The starting design is a nanobody against a bacterial HicA family toxin, part of a type II toxin-antitoxin system. It sits over the end of a target helix and the loop that follows, with its framework against a second loop. Structures and changes in binding all come from computation, and none is measured.

Target: MTRKAKLYAKARVNPRGLRFAEFVALVKAFGFAFDHQTGSHRIHKHATIGRIVNVQPASDGKAKAVQVRAFLAIIERYGLSLEDEG

Starting design: QVQLVESGGGLVQAGGSLRLSCGASGTISNIYYMGWYRQASGKQRELVASILSDGSTNYADSVKGRFTISRDNAKNTVYLQMNSLKPEDTAVYYCKATELSGYGTYPYWGQGTQVTVSS

Backbone model:
Amino acid sequence: MTRKAKLYAKARVNPRGLRFAEFVALVKAFGFAFDHQTGSHRIHKHATIGRIVNVQPASDGKAKAVQVRAFLAIIERYGLSLEDEG
Amino acid sequence: QVQLVESGGGLVQAGGSLRLSCGASGTISNIYYMGWYRQASGKQRELVASILSDGSTNYADSVKGRFTISRDNAKNTVYLQMNSLKPEDTAVYYCKATELSGYGTYPYWGQGTQVTVSS
Repeated sequence: MTRKAKLYAKARVNPRGLRFAEFVALVKAFGFAFDHQTGSHRIHKHATIGRIVNVQPASDGKAKAVQVRAFLAIIERYGLSLEDEG
Repeated sequence: QVQLVESGGGLVQAGGSLRLSCGASGTISNIYYMGWYRQASGKQRELVASILSDGSTNYADSVKGRFTISRDNAKNTVYLQMNSLKPEDTAVYYCKATELSGYGTYPYWGQGTQVTVSS
């Protein structure tokens, strides 16, 4: 199982356990690229599907679970996979 | 092995209609996502419409009200009804299917079908 696949599995099993850097890596692995930042909001965009993902660190250095869950819902809704290059 | 076969493309005058079809074949049990994408010459590929196995749909703003996606789960087939076509709809249209497996998702892409809308 690749590093990217392990991160995806970790996020699906335990969104609360994902570190901020892991979530950023996972978002990029699914073809989202950093677009811009407004305050603590780091906006990533997927050019093909026209969707954005907001990424913010939680105070404990982890990703915000609500954002991880929202990201996973986008992956499902738009049929994204790690085998797609973006 | 899943094979996607697109059909229904062609040349049509503005205001006309076309119906695209894409069949998925092979030994698959978990196609949960099917969708249509398009790529105009010199432009990035974009999502046109998608449909999940539960029937929920998504459309690009540029095609809402003109295009309708549907699927036949028994045949693993997805359709795109394109009405009120505009020259801006000219592109190669690609079918995508995403299989859900125990370890994640896997995409299959068709080879594309040309749609040309003349003014």

Numbering runs sequentially along each chain, not by an antibody scheme. The binder's CDR1 and CDR2 meet the helix end at target E76, R77 and Y78, while CDR3 follows the target chain from G79 to D84. Framework Y37 and L47 lie against target T48. Each step alters the incumbent, the best design so far, and is judged against it. Residues belong to the binder unless assigned to the target.

Q: Y32 rests on target E76, Y33 covers target R77, Y78 and G79, S50 grazes target R77, and P107 lies against target E83 and D84. Does binding survive Y32E/Y33F/S50D/P107V intact?

A: No, it is predicted to weaken sharply, and the variant cannot be placed reliably. A glutamate beside target E76 may be repelled, but the four substitutions cannot be told apart.

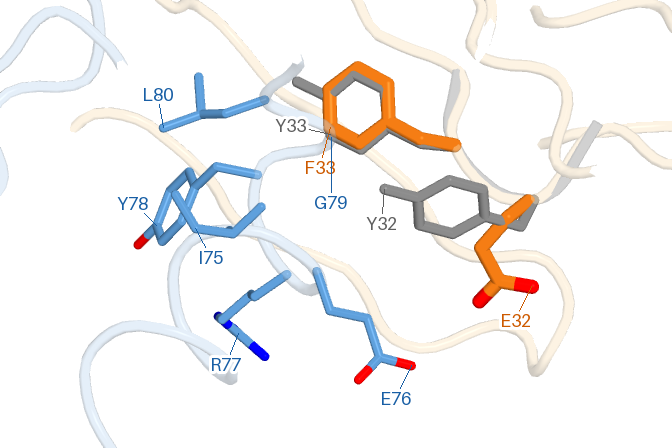
Y33F and Y32E are laid onto the earlier pose near target E76 to G79, with old side chains gray, new ones orange and target residues blue. Throughout, dashed lines are the polar contacts of just the one model drawn; the text goes by what most predictions agree on, which may be fewer bonds.

Q: Suppose Y32L alone were introduced, replacing the ring that leans on target E76. What would happen to binding?

A: It would probably weaken greatly, with no dependable pose emerging. Leucine is branched and wholly nonpolar, which may suit this charged spot less than a flat ring with a polar group.

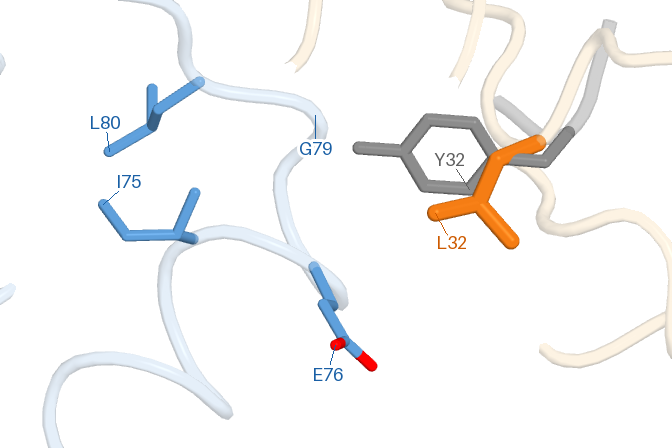
Y32L is shown with target I75, E76, G79 and L80.

Q: S56 has no lasting contact, and T105 hydrogen-bonds to the backbone of target L80. Relative to the incumbent, is S56G/T105P a tighter or a looser binder?

A: Tighter, by prediction, and it becomes the incumbent. P105 nestles against target Y8, L80 and S81, while G56 makes no regular contact. K96 and P107 lose their contacts with target D84. Proline may repay the lost hydrogen bond by covering nonpolar surface and stiffening CDR3, though S56G could contribute too.

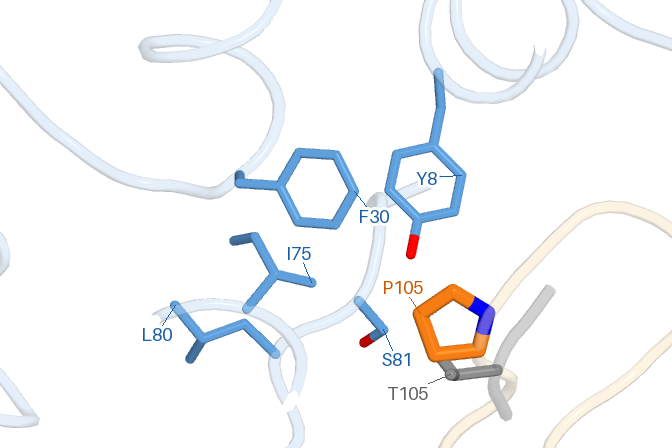
T105P is shown with target Y8, F30, L80 and S81.

Q: Y32 now touches target E76 and G79, Y33 covers target R77 to G79, P105 meets target Y8, L80 and S81, and P107 rests on target S81. Does binding survive Y32H/Y33N/P105L/P107S intact?

A: No, modelled binding falls steeply and no trustworthy pose is found. Losing the rings at 33 and 105 could strip away much of the close fit, but no single substitution can be blamed.

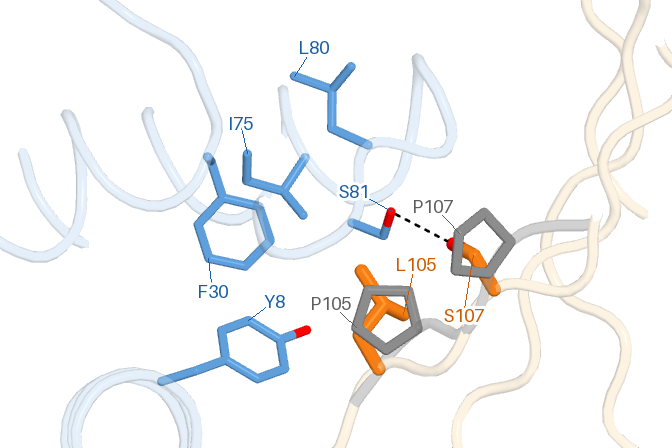
P105L and P107S are shown with target Y8, F30, L80 and S81.

Q: G104 only brushes target Y8. Suppose G104L were introduced. What would happen to binding?

A: It would likely improve, and this variant takes over as incumbent. L104 lies against target A5 and Y8, and the backbone of Y103 gains a hydrogen bond to target R12. Leucine probably buries a nonpolar helix face that glycine, with no side chain, leaves open.

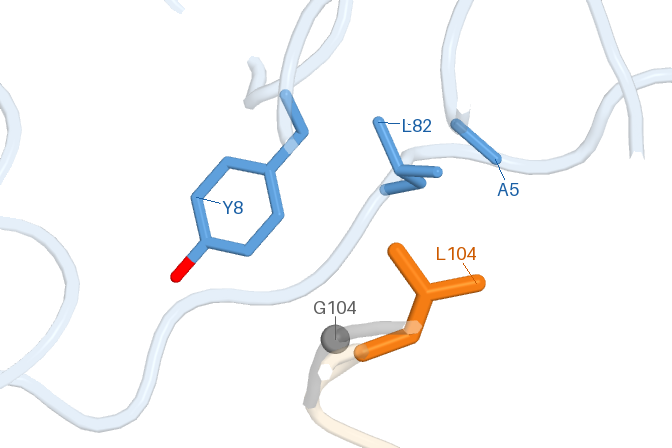
G104L is shown with target A5, Y8 and L82.

Q: G56 and S101 have no regular contacts, P105 sits against target Y8, L80 and S81, and P107 touches target S81. Is G56S/S101Y/P105T/P107S tighter or looser than the incumbent?

A: Much looser, as computed. S56 hydrogen-bonds to target R77, T105 to the backbone of target L80, and S107 to target S81, while Y101 finds no partner. Position 105 no longer covers target Y8, and Y32 leaves target G79. The new hydrogen bonds may be poor compensation for lost packing, since these polar groups could equally bond to water.

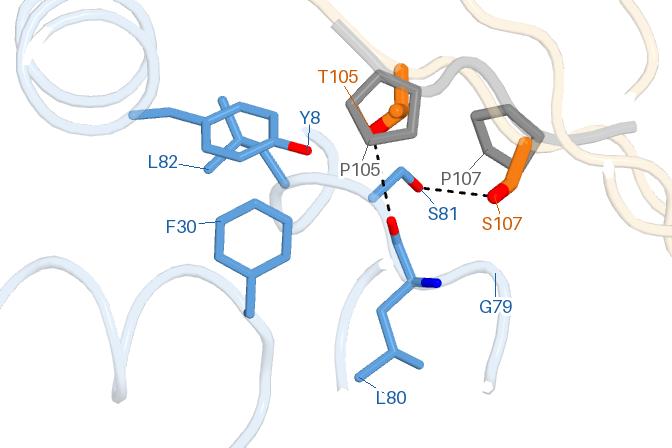
P105T and P107S are shown with target Y8, G79, L80 and S81.

Q: Y33 spans target R77 to G79 and hydrogen-bonds to the backbone of target Y78. Does binding survive Y33L intact?

A: No, the predicted loss is large, and the binder has no convincing placement. Leucine keeps some nonpolar bulk but lacks tyrosine's reach, flat face and hydroxyl, which probably help it fit across the helix end.

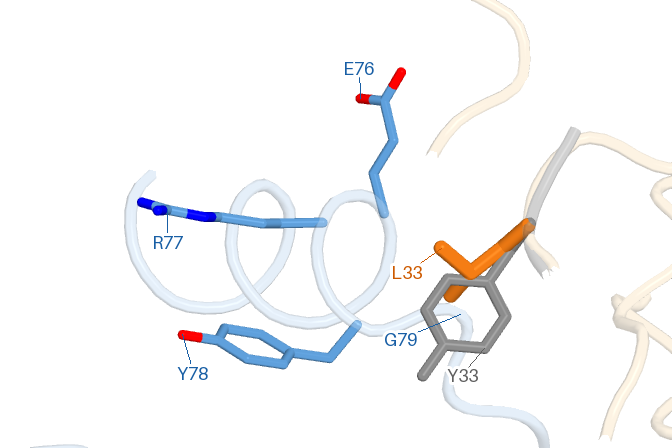
Y33L is laid onto the earlier pose beside target R77, Y78 and G79.

Q: N58 hydrogen-bonds to target R77 and touches target Y78, while L104 covers target A5 and Y8. Suppose N58L/L104Y were introduced. What would happen to binding?

A: It would probably be far weaker. Both new side chains keep the same neighbors, but L58 cannot make the hydrogen bond, and Y33 slips off target R77. A looser hold on that arginine may be responsible, or tyrosine may fit less well at 104.

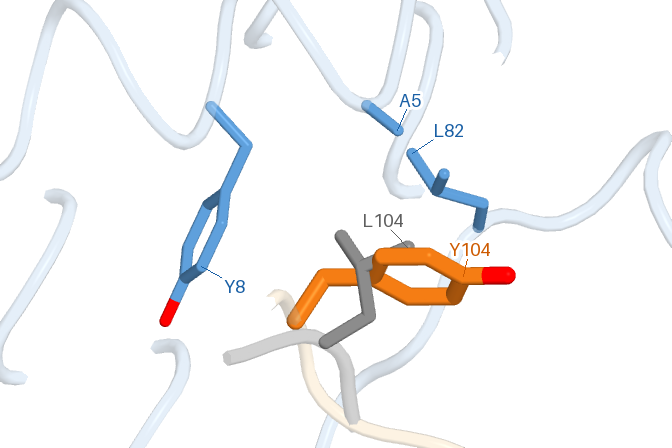
L104Y is shown with target A5, Y8 and L82.

Q: Y32 touches target E76 and G79, Y33 spans target R77 to G79, N58 holds target R77 and Y78, and L104 covers target A5 and Y8. Is Y32R/Y33N/N58W/L104Q tighter or looser than the incumbent?

A: Far looser, the prediction says. R32 forms a salt bridge with target E76, N33 hydrogen-bonds to the target backbone at E76 and R77, and W58 bonds to target Y78. Q104 moves to target L82, and CDR3 loses contacts with target R12, G79 and L80. The polar gains apparently cannot offset the disturbed packing.

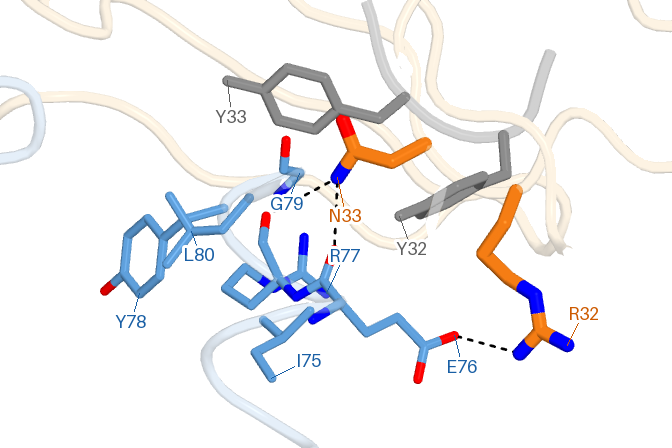
Y33N and Y32R are shown with target E76 to G79.

Q: Y32 lies on target E76 and G79, L100 has no lasting contact, the Y103 backbone bonds to target R12, and P107 touches target S81. Does binding survive Y32H/L100Y/Y103G/P107S intact?

A: Yes, and it is predicted to improve, making this the incumbent. H32 stays against target E76 and hydrogen-bonds to its backbone. S107 bonds to target S81 and the backbone of target G79, and P105 also reaches target F30. Y100 and G103 only skim the surface, and the bond to target R12 is gone.

The new hydrogen bonds may help because Y33, L104 and P105 still supply the packing. Y32H and P107S have both appeared in poorer combinations, so their value may depend on that setting.

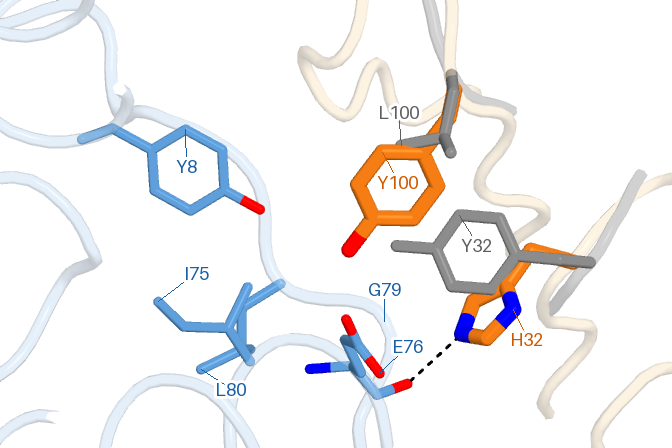
Y32H and L100Y are shown with target Y8, I75, E76 and G79.

Q: T98 and S107 both hydrogen-bond to the backbone of target G79, and S107 also bonds to target S81. Suppose T98W/S107K were introduced. What would happen to binding?

A: It would likely drop a long way, and no credible pose is obtained. Small hydroxyl side chains can approach a backbone closely, whereas tryptophan and lysine may crowd it.

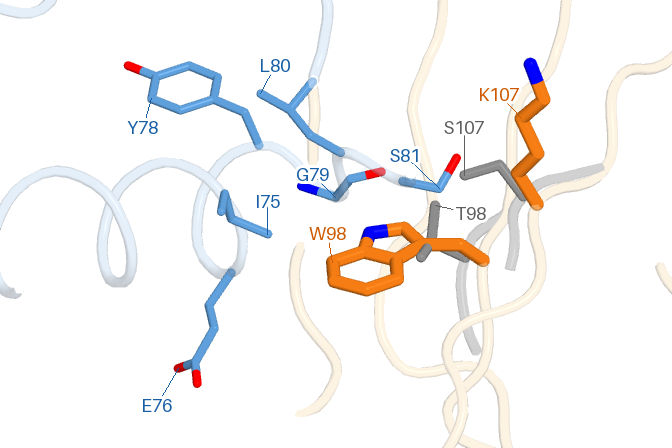
T98W and S107K are laid onto the earlier pose near target G79, L80 and S81.

Q: L52 leans on target R77, G103 skims target Y8 and R12, Y106 grazes target S81, and S107 bonds to target G79 and S81. Is L52D/G103A/Y106Q/S107G tighter or looser than the incumbent?

A: Much looser in the model. D52 makes a salt bridge with target R77 and L104 reaches target L82, while A103 and Q106 contribute little. Y33 loses target R77, and G107 lacks serine's hydrogen bonds. Those losses plausibly outweigh the new charge pair.

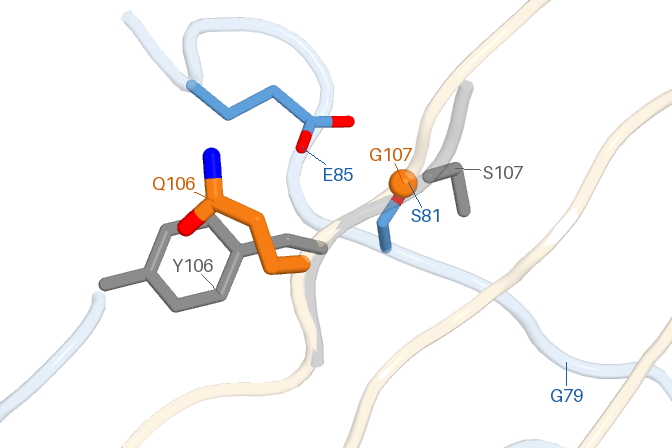
S107G and Y106Q are shown with target G79, S81 and E85.

Q: N30 and S101 have no regular contacts, N58 bonds to target R77 and touches target Y78, and Y100 grazes target Y8, I75 and E76. Does binding survive N30G/N58D/Y100R/S101R intact?

A: No, it is expected to weaken. D58 pairs with target R77 and R100 with target E76, while G30 and R101 stay unengaged. The contacts do not explain the decline, although salt bridges often barely repay the cost of drawing charges out of water.

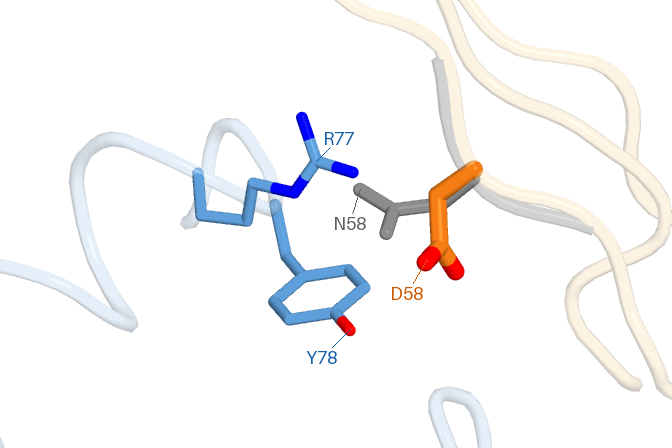
N58D is shown with target R77 and Y78.

Q: Y33 covers target R77 to G79, and S50 now has no persistent contact. Suppose Y33M/S50G were introduced. What would happen to binding?

A: It would probably weaken. M33 keeps target Y78 and G79 but loses target R77, and G50 adds no contact. Flexible methionine may imitate part of the ring's fit, though the effect of S50G cannot be separated.

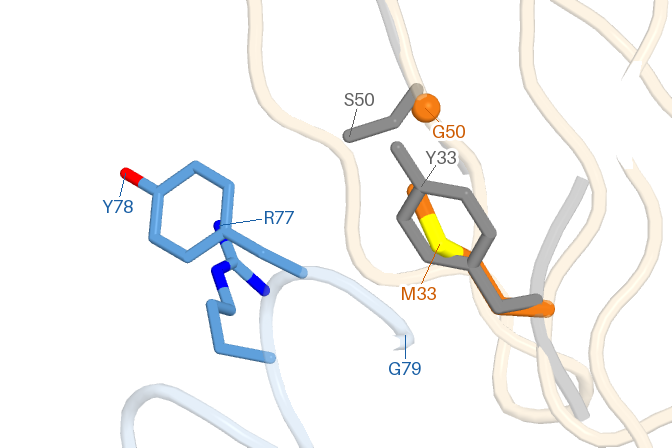
Y33M and S50G are shown with target R77, Y78 and G79.

Q: H32 rests on target E76 and bonds to its backbone, while N58 engages target R77 and Y78. Is H32Y/N58D tighter or looser than the incumbent?

A: Far looser by prediction, with no reliable pose. Each residue has been accommodated in an earlier design, so the size of the drop is unexplained. Disturbing hydrogen bonds on both sides of the helix end at once may be the cause.

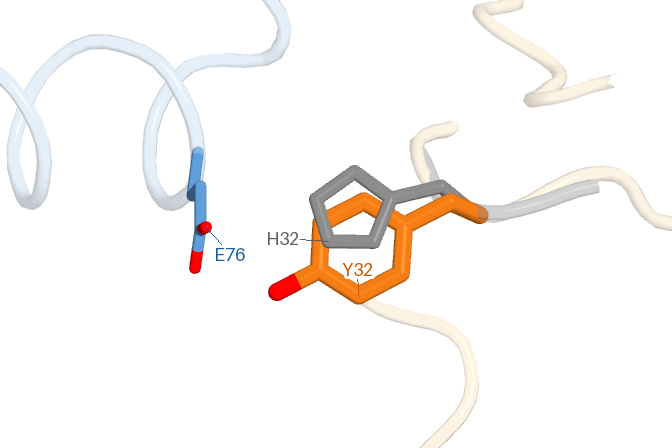
H32Y is laid onto the earlier pose beside target E76.

Q: L52 and N58 engage target R77, G103 skims target Y8 and R12, and P105 sits among target Y8, F30, L80 and S81. Does binding survive L52W/N58Q/G103A/P105W intact?

A: No, computed binding deteriorates badly and the placement becomes uncertain. Every substitution adds bulk, and tryptophan may overfill the space that holds proline, but the individual effects are unknown.

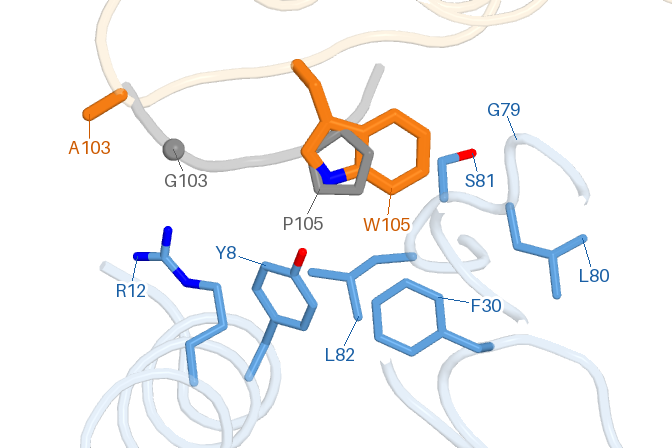
P105W and G103A are laid onto the earlier pose near target Y8, R12, F30 and L80.

Q: L52 lies against target R77. Suppose L52Y were introduced by itself. What would happen to binding?

A: It would likely weaken a great deal. Y52 still touches target R77 and adds hydrogen bonds to its side chain and backbone, so the contacts offer no explanation. Leucine's compact, nonpolar shape may simply fit better along the arginine's hydrocarbon stem.

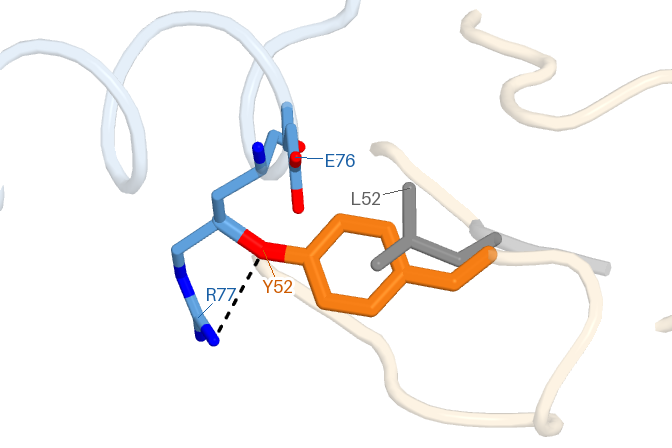
L52Y is shown with target E76 and R77.

Q: The ring of Y33 lies across target R77, Y78 and G79. Is Y33E tighter or looser than the incumbent?

A: Much looser, according to the model, which settles on no dependable pose. Although an arginine is close by, glutamate removes the broad ring and probably puts a negative charge near the backbone carbonyls at the helix end.

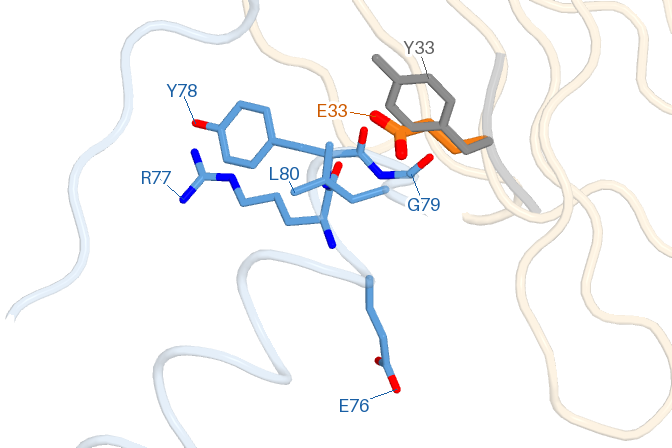
Y33E is laid onto the earlier pose near target E76 to G79.

Q: Y33 covers target R77 to G79, S50 has no regular contact, Y106 grazes target S81, and S107 bonds to target G79 and S81. Does binding survive Y33R/S50Y/Y106G/S107A intact?

A: No, the predicted weakening is severe, and no convincing complex forms. Losing the ring at 33 and the hydroxyl at 107 could loosen the hold on target G79, though the other substitutions may share the blame.

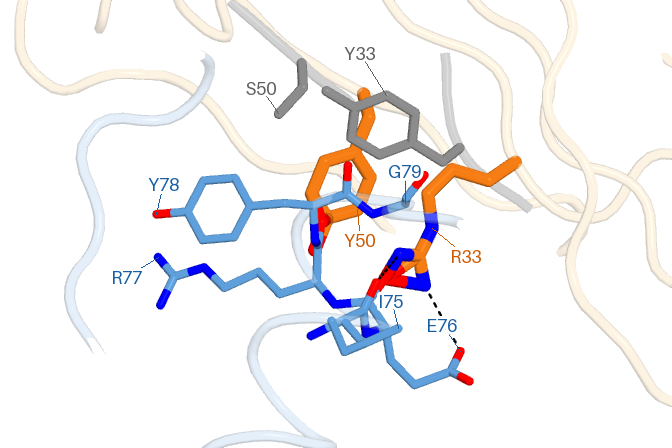
Y33R and S50Y are laid onto the earlier pose near target E76 to G79.

The best design overall is the incumbent from the tenth step, carrying Y32H/S56G/L100Y/Y103G/G104L/T105P/P107S. Its modelled interface is confident, and it is predicted to bind far better than the start.

Final design: QVQLVESGGGLVQAGGSLRLSCGASGTISNIHYMGWYRQASGKQRELVASILSDGGTNYADSVKGRFTISRDNAKNTVYLQMNSLKPEDTAVYYCKATEYSGGLPYSYWGQGTQVTVSS

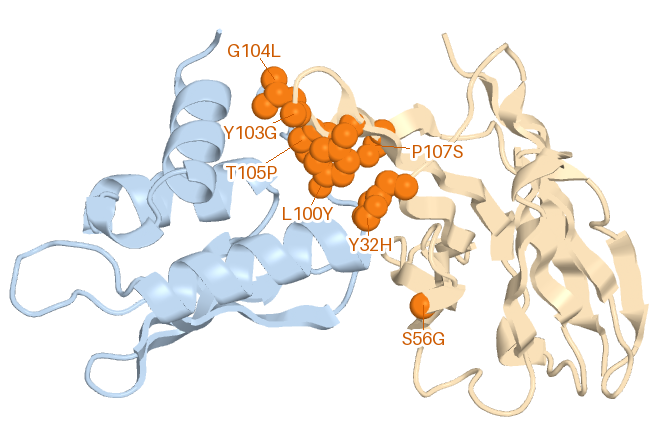
The whole final complex shows the target in pale blue and the binder in pale orange, with side chains that differ from the start as orange spheres.

The predictions favor a close fit around the helix end and loop from target E76 to S81. Tyrosine suits position 33, where every variant with a replacement fares worse, and compact leucine suits 52, beside target R77. Around them, the favored design uses modestly sized polar residues: H32 for the backbone of target E76, N58 for target R77, and T98 and S107 for the backbone of target G79. K96 also bonds to that backbone, and framework Y37 and L47 hold target T48, but these are never varied.

On the nonpolar patch formed by target A5, Y8, F30 and L80, the predictions favor leucine at 104 and proline at 105, with only G104L improving the design on its own. They argue against leucine at 32, bulky rings at 52, 98 or 105, and trading packing for extra polar contacts. Every variant that gains a salt bridge to target E76 or R77 is predicted to bind less well, though each carries other substitutions too.